# Tuning an antibody against a BolA-like protein from Malassezia

The target, a Malassezia BolA-like protein: MRVPAILFRAPLVRAPARAFSTSMHVRTEAVTAEEKQGRIISILKAKFAPTDLQVEDISGGCGAFFAIMLTSHAFQGKSTIQAHRMVNKEIKDVIDDIHGLQLKTAAAPE

The starting antibody Fv, heavy and light variable domains: VH: EVQLQESGTELVKPGASVKISCKASGYDSGLTDVHWVKQRPEQGLEWIGYIDPDKDLTKYNEKFKVKATLTADQSSSTAYMQLNSLTSEDSAVYFCKRDDGIFLGIDYWGQGTTLTVSS VL: DIELTQSPSSLSASLGGKVTITCKASQDIDDDLGWYQHKPGKGPRLLIHYATRSAPGIPSRFRGSGSGRDYSFSISNLEGGDIATYYCLQEEDPNTFGGGTKLEIK

In silico complex, binder last:
């Protein structure tokens, strides 16, 4: 069993009051899935110098769920959870803006 | 969701050995780092060690290095802790703990195994 | 090994009040600290991970703060169900628990 059969319908969305193009409402734009992916790749390359790195948005372009696989010498002697924590610490600011993560780490051969 | 089921309460004599089990069940119940924790009312919680069967890696608190032996069987999703040369100081509640293998900040705890060592 | 000094060892507080527990590490642990609630007959329950992040389903009245060596945990709007012993745990290698804080509510 891989996929739930029924999705819950989203509640009715109330549109905000219409605003003219004035300086009243300057907001930080949402980070795109491509920007999140690029940030994750950049951070992990800098911190772990991986010999293999794959970062994919597995939420169909929404940037909500990522799969990350990496191989690095930094993971030698580390348990599975220790390696996951090392990765999560470095990308925690990006992780705050996603809903899920699949993570696989491996120690590079000597 | 993962559930951890420990073996039942044990009453043993000094000098014996005991093997406590911790079986993972439920969705995504494969073993990753399994930790063991000792709880005594006056001494609080003490970390004993962990086993990561995927990495064939075991680490112990120095205090428990001789006392405890951690093993695991991935095919049955069961981790084991053997305690040797039991004394009254080994009387405690022992917990197993497993982190979720994907989402950090989620963990699962067994119900605890009460071990009583009496002469 | 990294030592955790948890203070105080016991607390007594009133319903609806607020308590603060501290945990000091013997070295920088880079926010690798969790806060647990432990009640007799049950396994410990994770409340806060990575020093400040709530575990899933944990009410916001449980809060963690701090960094480096110095960490704090608070409970606001105290309820009878908060009677428990609370522990900090640092997750560098090897792991270490703080000495615990017994909370009673009068």
């Amino acid at each position: 069993m891989r996929v739930p059969a029924i999705l819950f319908r989203a509640p009715l969305v109330r549109a905000p009051a219409r605003a003219f193009s004035t300086s009243m409402h300057v907001r930080t734009e949402a980070v795109t899935a491509e920007e999140k992916q690029g940030r994750i790749i950049s951070i992990l390359k800098a911190k772990f110098a991986p010999t293999d790195l794959q970062v994919e948005d597995i939420s169909g372009g929404c940037g909500a769920f990522f799969a990350i696989m990496l191989t690095s010498h930094a993971f030698q002697g580390k348990s599975t959870i220790q390696a996951h924590r090392m990765v999560n610490k470095e990308i925690k600011d990006v992780i705050d803006d996603i809903h899920g993560l699949q993570l696989k780490t491996a120690a590079a051969p000597e | 969701e993962v559930q951890l089921q420990e073996s039942g309460t044990e009453l043993v004599k000094p000098g014996a050995s005991v093997k406590i089990s911790c079986k993972a069940s439920g969705y995504d119940s494969g073993l990753t780092d399994v930790h063991w924790v000792k709880q005594r009312p006056e001494q609080g919680l003490e970390w004993i060690g962990y086993i990561d069967p995927d990495k064939d890696l075991t680490k112990y608190n120095e205090k428990f290095k001789v006392k405890a032996t951690l093993t695991a069987d991935q095919s049955s999703s069961t981790a084991y802790m053997q305690l040797n040369s039991l004394t009254s100081e080994d009387s405690a509640v022992y917990f197993c703990k497993r982190d979720d293998g994907i989402f950090l900040g989620i963990d699962y705890w067994g119900q605890g195994t009460t071990l009583t060592v009496s002469s | 090994d990294i030592e955790l000094t948890q203070s105080p060892s016991s607390l007594s507080a009133s319903l609806g009040g607020k308590v603060t527990i501290t945990c000091k590490a013997s070295q920088d642990i880079d926010d690798d600290l969790g806060w647990y609630q432990h009640k007799p007959g049950k396994g410990p329950r994770l409340l806060i991970h990575y020093a400040t992040r709530s575990a899933p389903g944990i009410p916001s009245r449980f809060r963690g703060s701090g960094s480096g060596r110095d960490y704090s945990f608070s409970i606001s709007n105290l309820e009878g169900g908060d009677i428990a012993t609370y522990y900090c745990l640092q997750e560098e290698d090897p792991n270490t628990f703080g000495g615990g804080t017994k909370l009673e509510i009068k």

The site runs from the target's loop residue Ser79 into a helical surface bearing Thr80, Ile81, Gln82, His84 and Asn88, with Leu101 on a nearby strand. The heavy chain covers most of it. The light chain sets acidic side chains against the target's Arg85, Lys89 and Lys92, and an arginine against Asp96.

All structures and binding outcomes here are computed, not measured. Numbering is sequential along each chain. Antibody residues are marked heavy or light, and unmarked residues are the target's. Each candidate is built on the running best and compared with it.

## 1. Heavy position 50

Which way does affinity move with heavy Tyr50 to Glu?

Prediction: Downward.

The tyrosine rests against Ser79 and hydrogen-bonds to Gln82, while glutamate only grazes them. Heavy Lys59 picks up a bond to Gln82, but that apparently cannot make up for the ring's reach and packing. The starting design stays.

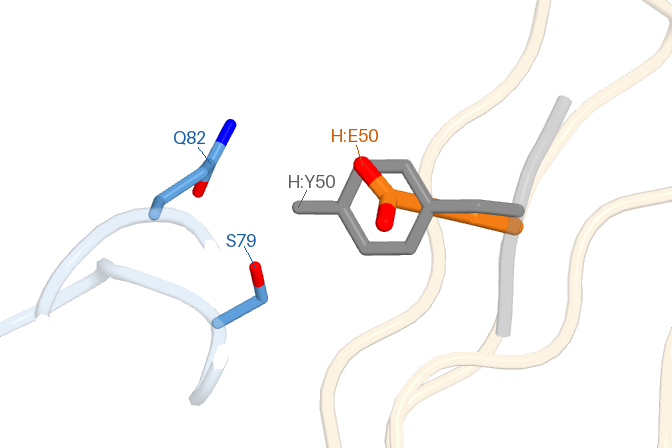
Heavy Tyr50 to Glu beside Ser79 and Gln82, with the old side chain gray, the new one orange and target residues blue. In every panel, a dashed line is a polar contact in that particular model; some don't hold up in repeat predictions, and the text doesn't count them.

## 2. Heavy position 103

Would heavy Phe103 to Tyr make a stronger or a weaker binder?

Prediction: Neither; it seems equivalent.

The ring leaves Gly100 and Leu101 for His99, and heavy Leu104 slips off Arg85. The added hydroxyl finds no hydrogen bond, so this looks like one patch of packing traded for another. Phenylalanine stays.

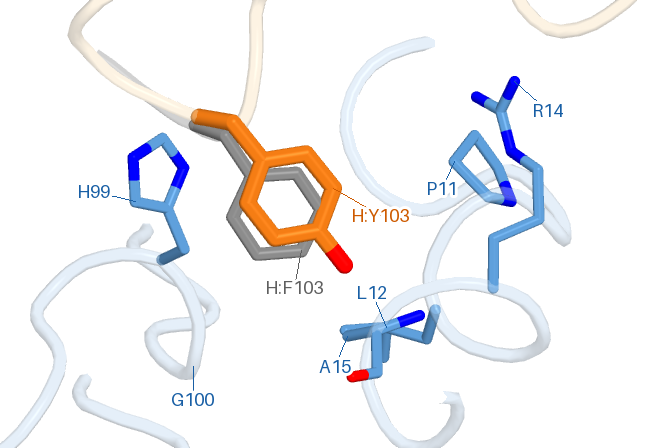
Heavy Phe103 to Tyr near His99 and Gly100, with the old binder laid onto the new pose.

## 3. Heavy positions 99 and 104

What do heavy Asp99 to Glu and Leu104 to Pro do to binding?

Prediction: They leave it essentially unaltered.

Glutamate keeps the charge, the salt bridge to Arg85 and the packing on Ile81. Proline touches Asn88 but gives up leucine's contacts with His84 and Arg85, which suggests those add little. Neither mutation is kept.

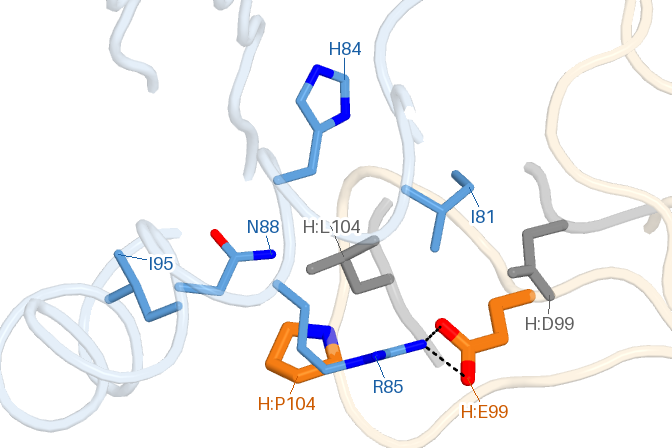
Heavy Asp99 to Glu and Leu104 to Pro among Ile81, His84, Arg85 and Asn88.

## 4. Heavy position 102

How does heavy Ile102 to Thr rate as a change to binding?

Prediction: Beneficial, most likely.

Isoleucine lies against Gln102, whereas the smaller, polar threonine only brushes Asn88. The pose shifts: the heavy Gly101 backbone bonds to Asn88, heavy Phe103 packs there too, and heavy Thr32 reaches Thr80. Some packing on Ile81, Arg85 and Gly100 is lost. The gain probably comes from this reseating more than from threonine's own contact. This becomes the running best.

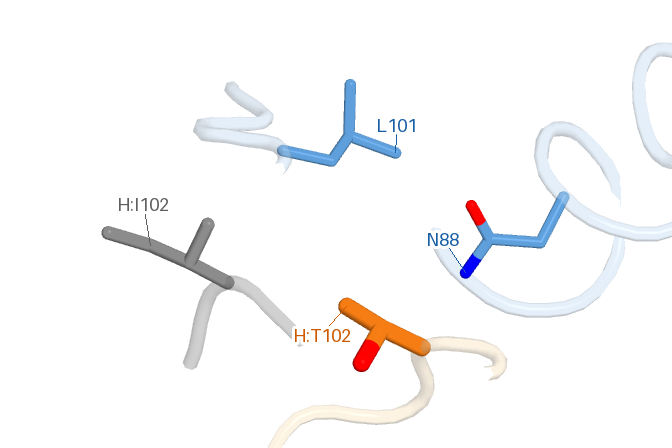
Heavy Ile102 to Thr near Asn88 and Leu101, with the old binder laid onto the new pose.

## 5. Heavy positions 57 and 104

Where does affinity go with heavy Leu57 to Trp and Leu104 to Val?

Prediction: Down.

Tryptophan extends leucine's contact with Ser79 to Gly77 and Lys78, and heavy Lys55 bonds to the Lys78 backbone, but heavy Thr32 loses Thr80. Heavy position 104 has no lasting contact before or after. The contacts do not clearly explain the decline, and both mutations are dropped.

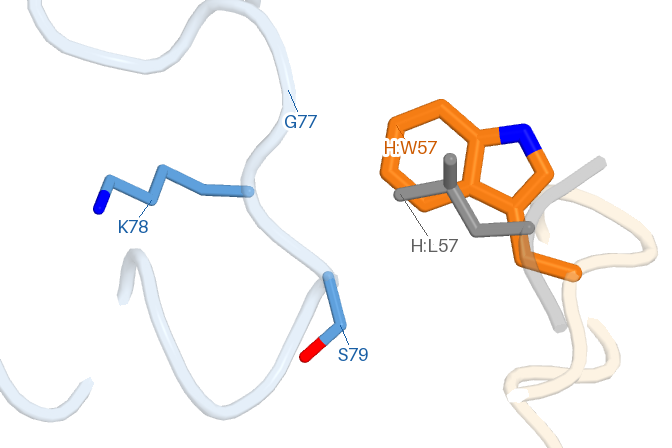
Heavy Leu57 to Trp beside Gly77, Lys78 and Ser79.

## 6. Heavy positions 55 and 99

Is the binder stronger or weaker with heavy Lys55 to Arg and Asp99 to Glu?

Prediction: About the same, it seems.

Lysine bonds to Thr80. Arginine, with more hydrogen-bond donors, also reaches Thr105 and the backbone of Lys78 and Ser79. Glutamate keeps the Arg85 salt bridge and touches Ile81, while heavy Phe103 loses Lys92. The extra bonds bring no net gain, perhaps because these polar groups are already well served by water. Neither mutation is kept.

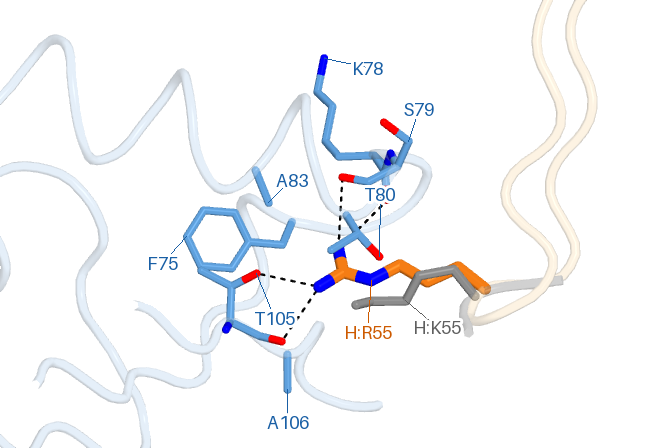
Heavy Lys55 to Arg beside Lys78, Ser79, Thr80 and Thr105.

## 7. Heavy 52 and 57, light 53 and 93

How does binding respond to heavy Asp52 to Glu, heavy Leu57 to Phe, light Arg53 to Tyr and light Asp93 to Lys?

Prediction: It is greatly reduced.

The longer glutamate still bonds to the Thr80 side chain but misses its backbone, and phenylalanine loses Ser79. Tyrosine packs on Lys92 in place of arginine's salt bridge to Asp96. Lysine pulls back from Gln82, and light Asp32 loses its salt bridge to Lys89. With so many losses, no one mutation can be blamed. All are dropped.

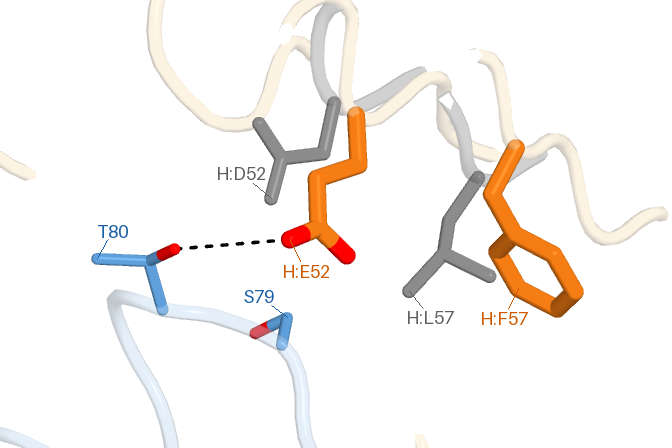
Heavy Asp52 to Glu and Leu57 to Phe near Ser79 and Thr80, with the old binder laid onto the new pose.

## 8. Heavy positions 34, 54, 101 and 104

What is the verdict on heavy Val34 to Ile, Asp54 to Lys, Gly101 to Ile and Leu104 to Ile?

Prediction: Neutral for binding, most likely.

Heavy position 34 stays off the target, and heavy 54 skims Thr80 with either charge. The pose shifts, costing the heavy Gly101 backbone bond to Asn88 and the heavy Asp99 salt bridge to Arg85. New packing, including heavy Ile104 on Asn88 and heavy Lys55 on Ser79, may offset that. The running best is unchanged.

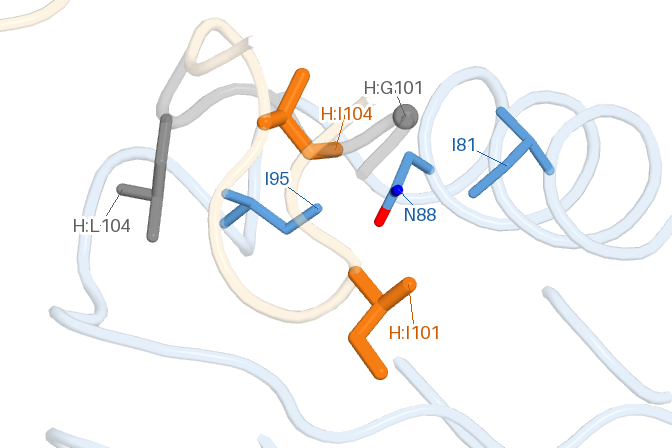
Heavy Gly101 to Ile and Leu104 to Ile near Ile81, Asn88 and Ile95, with the old binder laid onto the new pose.

## 9. Heavy positions 33, 99, 102 and 103

Which way does affinity move with heavy Asp33 to Thr, Asp99 to Val, Thr102 to Phe and Phe103 to Tyr?

Prediction: Steeply downward.

The complex cannot be modelled reliably, so new contacts are unknown. The mutations remove the acids that bond to Ser79 and pair with Arg85, and add bulk where a smaller residue helped. Any of these could contribute, while the tyrosine swap was neutral alone in an earlier background. None is kept.

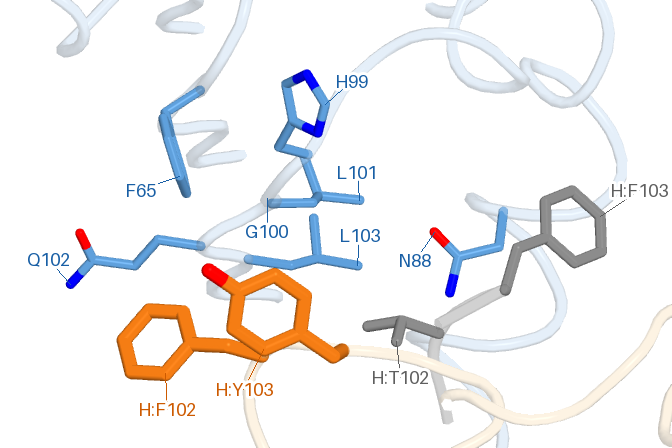
Heavy Thr102 to Phe and Phe103 to Tyr near Asn88, His99 and Leu101, with the variant laid onto the earlier design's pose.

## 10. Heavy positions 30, 57, 103 and 104

Would heavy Gly30 to Thr, Leu57 to Lys, Phe103 to Gly and Leu104 to Ser strengthen or weaken binding?

Prediction: Strengthen it, it seems.

Lysine keeps the Ser79 packing and adds a bond to the Gly77 backbone, which leucine's side chain cannot make. Glycine gives up the ring's contacts with Asn88, Lys92 and Ile95, serine just brushes Asn88, and heavy Thr30 stays off the target.

The pose shifts. Heavy Asp54 bonds to Thr80, the heavy Gly101 backbone switches from Asn88 to His84, and heavy Asp99 trades its Arg85 salt bridge for packing on Ile81. A slimmer CDR-H3 loop may fit the helix better, though credit belongs to the set. All four enter the running best.

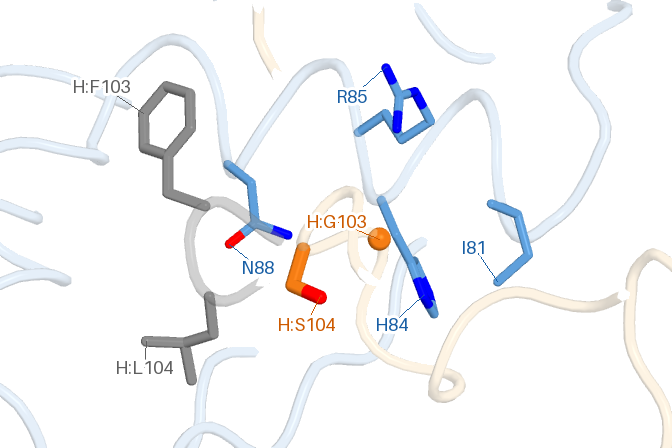
Heavy Phe103 to Gly and Leu104 to Ser near Ile81, His84, Arg85 and Asn88, with the old binder laid onto the new pose.

## 11. Heavy positions 52 and 99

What is the binding consequence of heavy Asp52 to Leu and Asp99 to Val?

Prediction: Sharply reduced binding.

Leucine resembles aspartate in shape and still touches Ser79, but it cannot hydrogen-bond to the Thr80 side chain or backbone. Valine packs on Thr80 as well as Ile81, and the antibody adopts a different pose. Losing the Thr80 anchor is a plausible cause, though the valine may share the blame. Both aspartates stay.

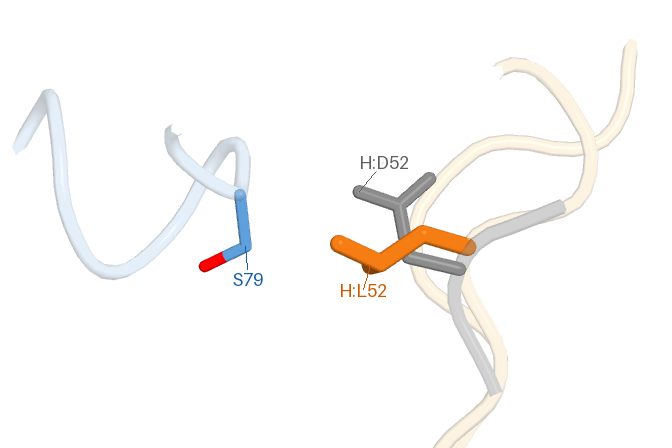
Heavy Asp52 to Leu beside Ser79, with the old binder laid onto the new pose.

## 12. Heavy 33 and 52, light 53 and 93

How do heavy Asp33 to Asn, heavy Asp52 to Lys, light Arg53 to Trp and light Asp93 to Ile rate for binding?

Prediction: Very harmful, most likely.

No dependable pose emerges. In the running best, the three aspartates hydrogen-bond along Ser79, Thr80, Ile81 and Gln82, while the arginine lies against Lys92. Removing those acids and adding a lysine probably spoils the fit to this positively charged face. All four are dropped.

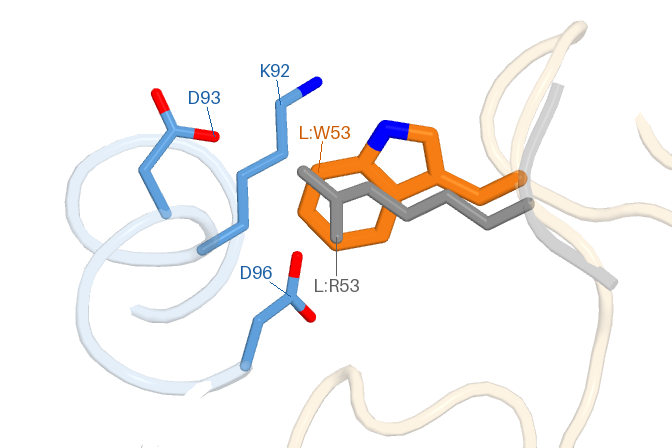
Light Arg53 to Trp near the target's Lys92, Asp93 and Asp96, with the variant laid onto the earlier design's pose.

## 13. Heavy 57 and light 52

Where does affinity go with heavy Lys57 to Leu and light Thr52 to Ser?

Prediction: Downward.

Leucine keeps the Ser79 contact but loses the bond to Gly77. New contacts from heavy Tyr50 to Gln82 and light Tyr50 to Asn88 evidently do not compensate. Light position 52 has no lasting target contact either way, so the lost lysine is the likelier cause. Neither mutation is kept.

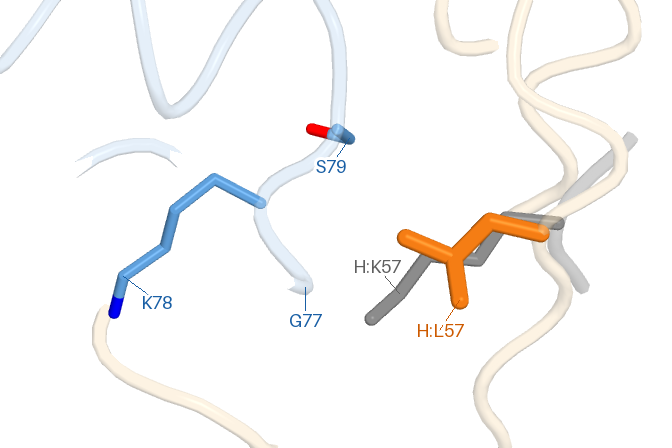
Heavy Lys57 to Leu beside Gly77, Lys78 and Ser79.

## 14. Heavy 101 and light 91

Do heavy Gly101 to Ala and light Glu91 to Leu give a stronger or a weaker binder?

Prediction: Stronger, it seems.

Alanine preserves the backbone bond to His84 and may stiffen the loop. Leucine still packs on Arg85, although both light Glu91 and light Asp32 lose their salt bridges to it. Heavy Lys55 gains a bond to the Thr105 backbone. Arg85 may need fewer acidic partners than it had, but the two mutations are not tested apart. Both join the running best.

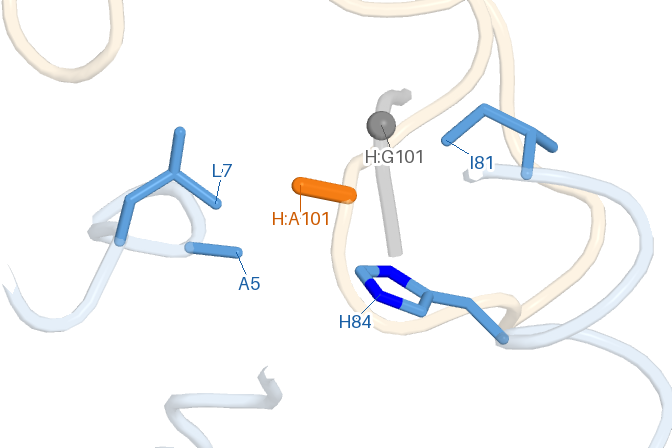
Heavy Gly101 to Ala near Ile81 and His84.

## 15. Heavy positions 32, 55, 99 and 103

What do heavy Thr32 to Ile, Lys55 to Arg, Asp99 to Glu and Gly103 to Phe do to binding?

Prediction: They reduce it.

Isoleucine and glutamate keep their predecessors' contacts, and arginine again adds bonds around Lys78 and Thr105. Phenylalanine reaches Val13, His99 and Gly100 as the pose shifts. Heavy Thr102 gains contacts with Phe65 and Leu101, but the backbone bonds from heavy Ala101 to His84 and heavy Thr102 to Asn88 break. Since the arginine and glutamate were neutral together earlier, suspicion falls on the ring or the isoleucine. None is kept.

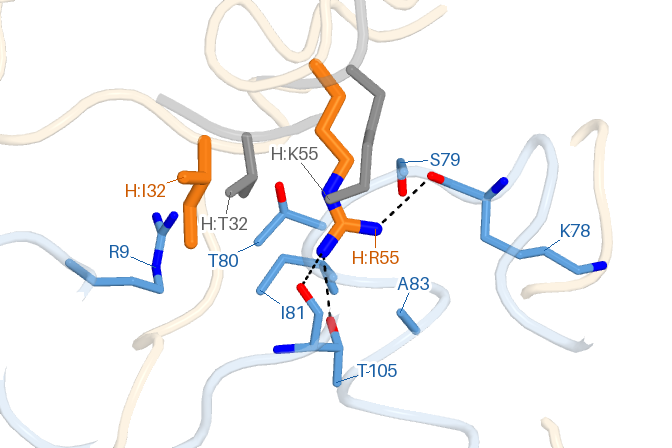
Heavy Lys55 to Arg and Thr32 to Ile near Lys78, Thr80, Ile81 and Thr105.

## The overall best

Candidate 14 comes out on top: VH: EVQLQESGTELVKPGASVKISCKASGYDSTLTDVHWVKQRPEQGLEWIGYIDPDKDKTKYNEKFKVKATLTADQSSSTAYMQLNSLTSEDSAVYFCKRDDATGSGIDYWGQGTTLTVSS VL: DIELTQSPSSLSASLGGKVTITCKASQDIDDDLGWYQHKPGKGPRLLIHYATRSAPGIPSRFRGSGSGRDYSFSISNLEGGDIATYYCLQLEDPNTFGGGTKLEIK

It carries heavy Gly30 to Thr, Leu57 to Lys, Gly101 to Ala, Ile102 to Thr, Phe103 to Gly and Leu104 to Ser, plus light Glu91 to Leu. Its interface is modelled with confidence, and its predicted binding is far better than the start's.

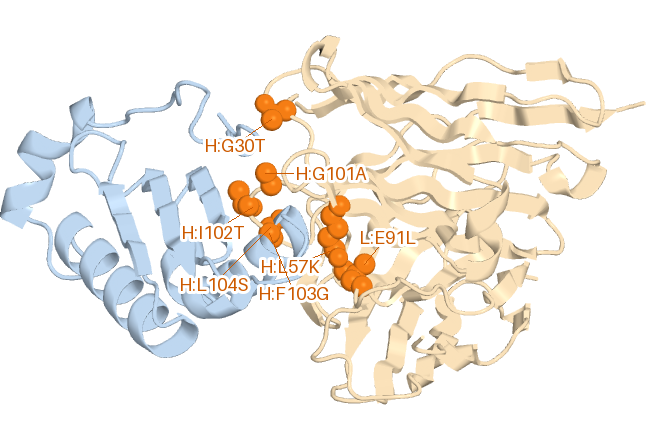
The final complex, target pale blue and binder pale orange, with side chains that differ from the start as orange spheres.

## What this target wants

Around Ser79, Thr80 and Ile81, the predictions favor short polar side chains: heavy Thr32, Asp33 and Asp52. Every candidate replacing either aspartate fares far worse, though always with other mutations present. They also favor the ring of heavy Tyr50 against Ser79, and a lysine at heavy 57 to reach the Gly77 backbone.

Along the helix, the predictions favor small residues at heavy 101 to 104, with backbone bonds to His84 and Asn88. Heavy 99, facing Arg85, accepts aspartate or glutamate, while light 91 can be leucine. The best design retains light Asp30 and Asp32 against Lys89, light Arg53 against Asp96, and light Asp93 against Gln82.

The predictions argue against stripping the acids that face Ser79 through Gln82, and against adding bulky rings at heavy 57, 102 or 103 just to touch more of the target.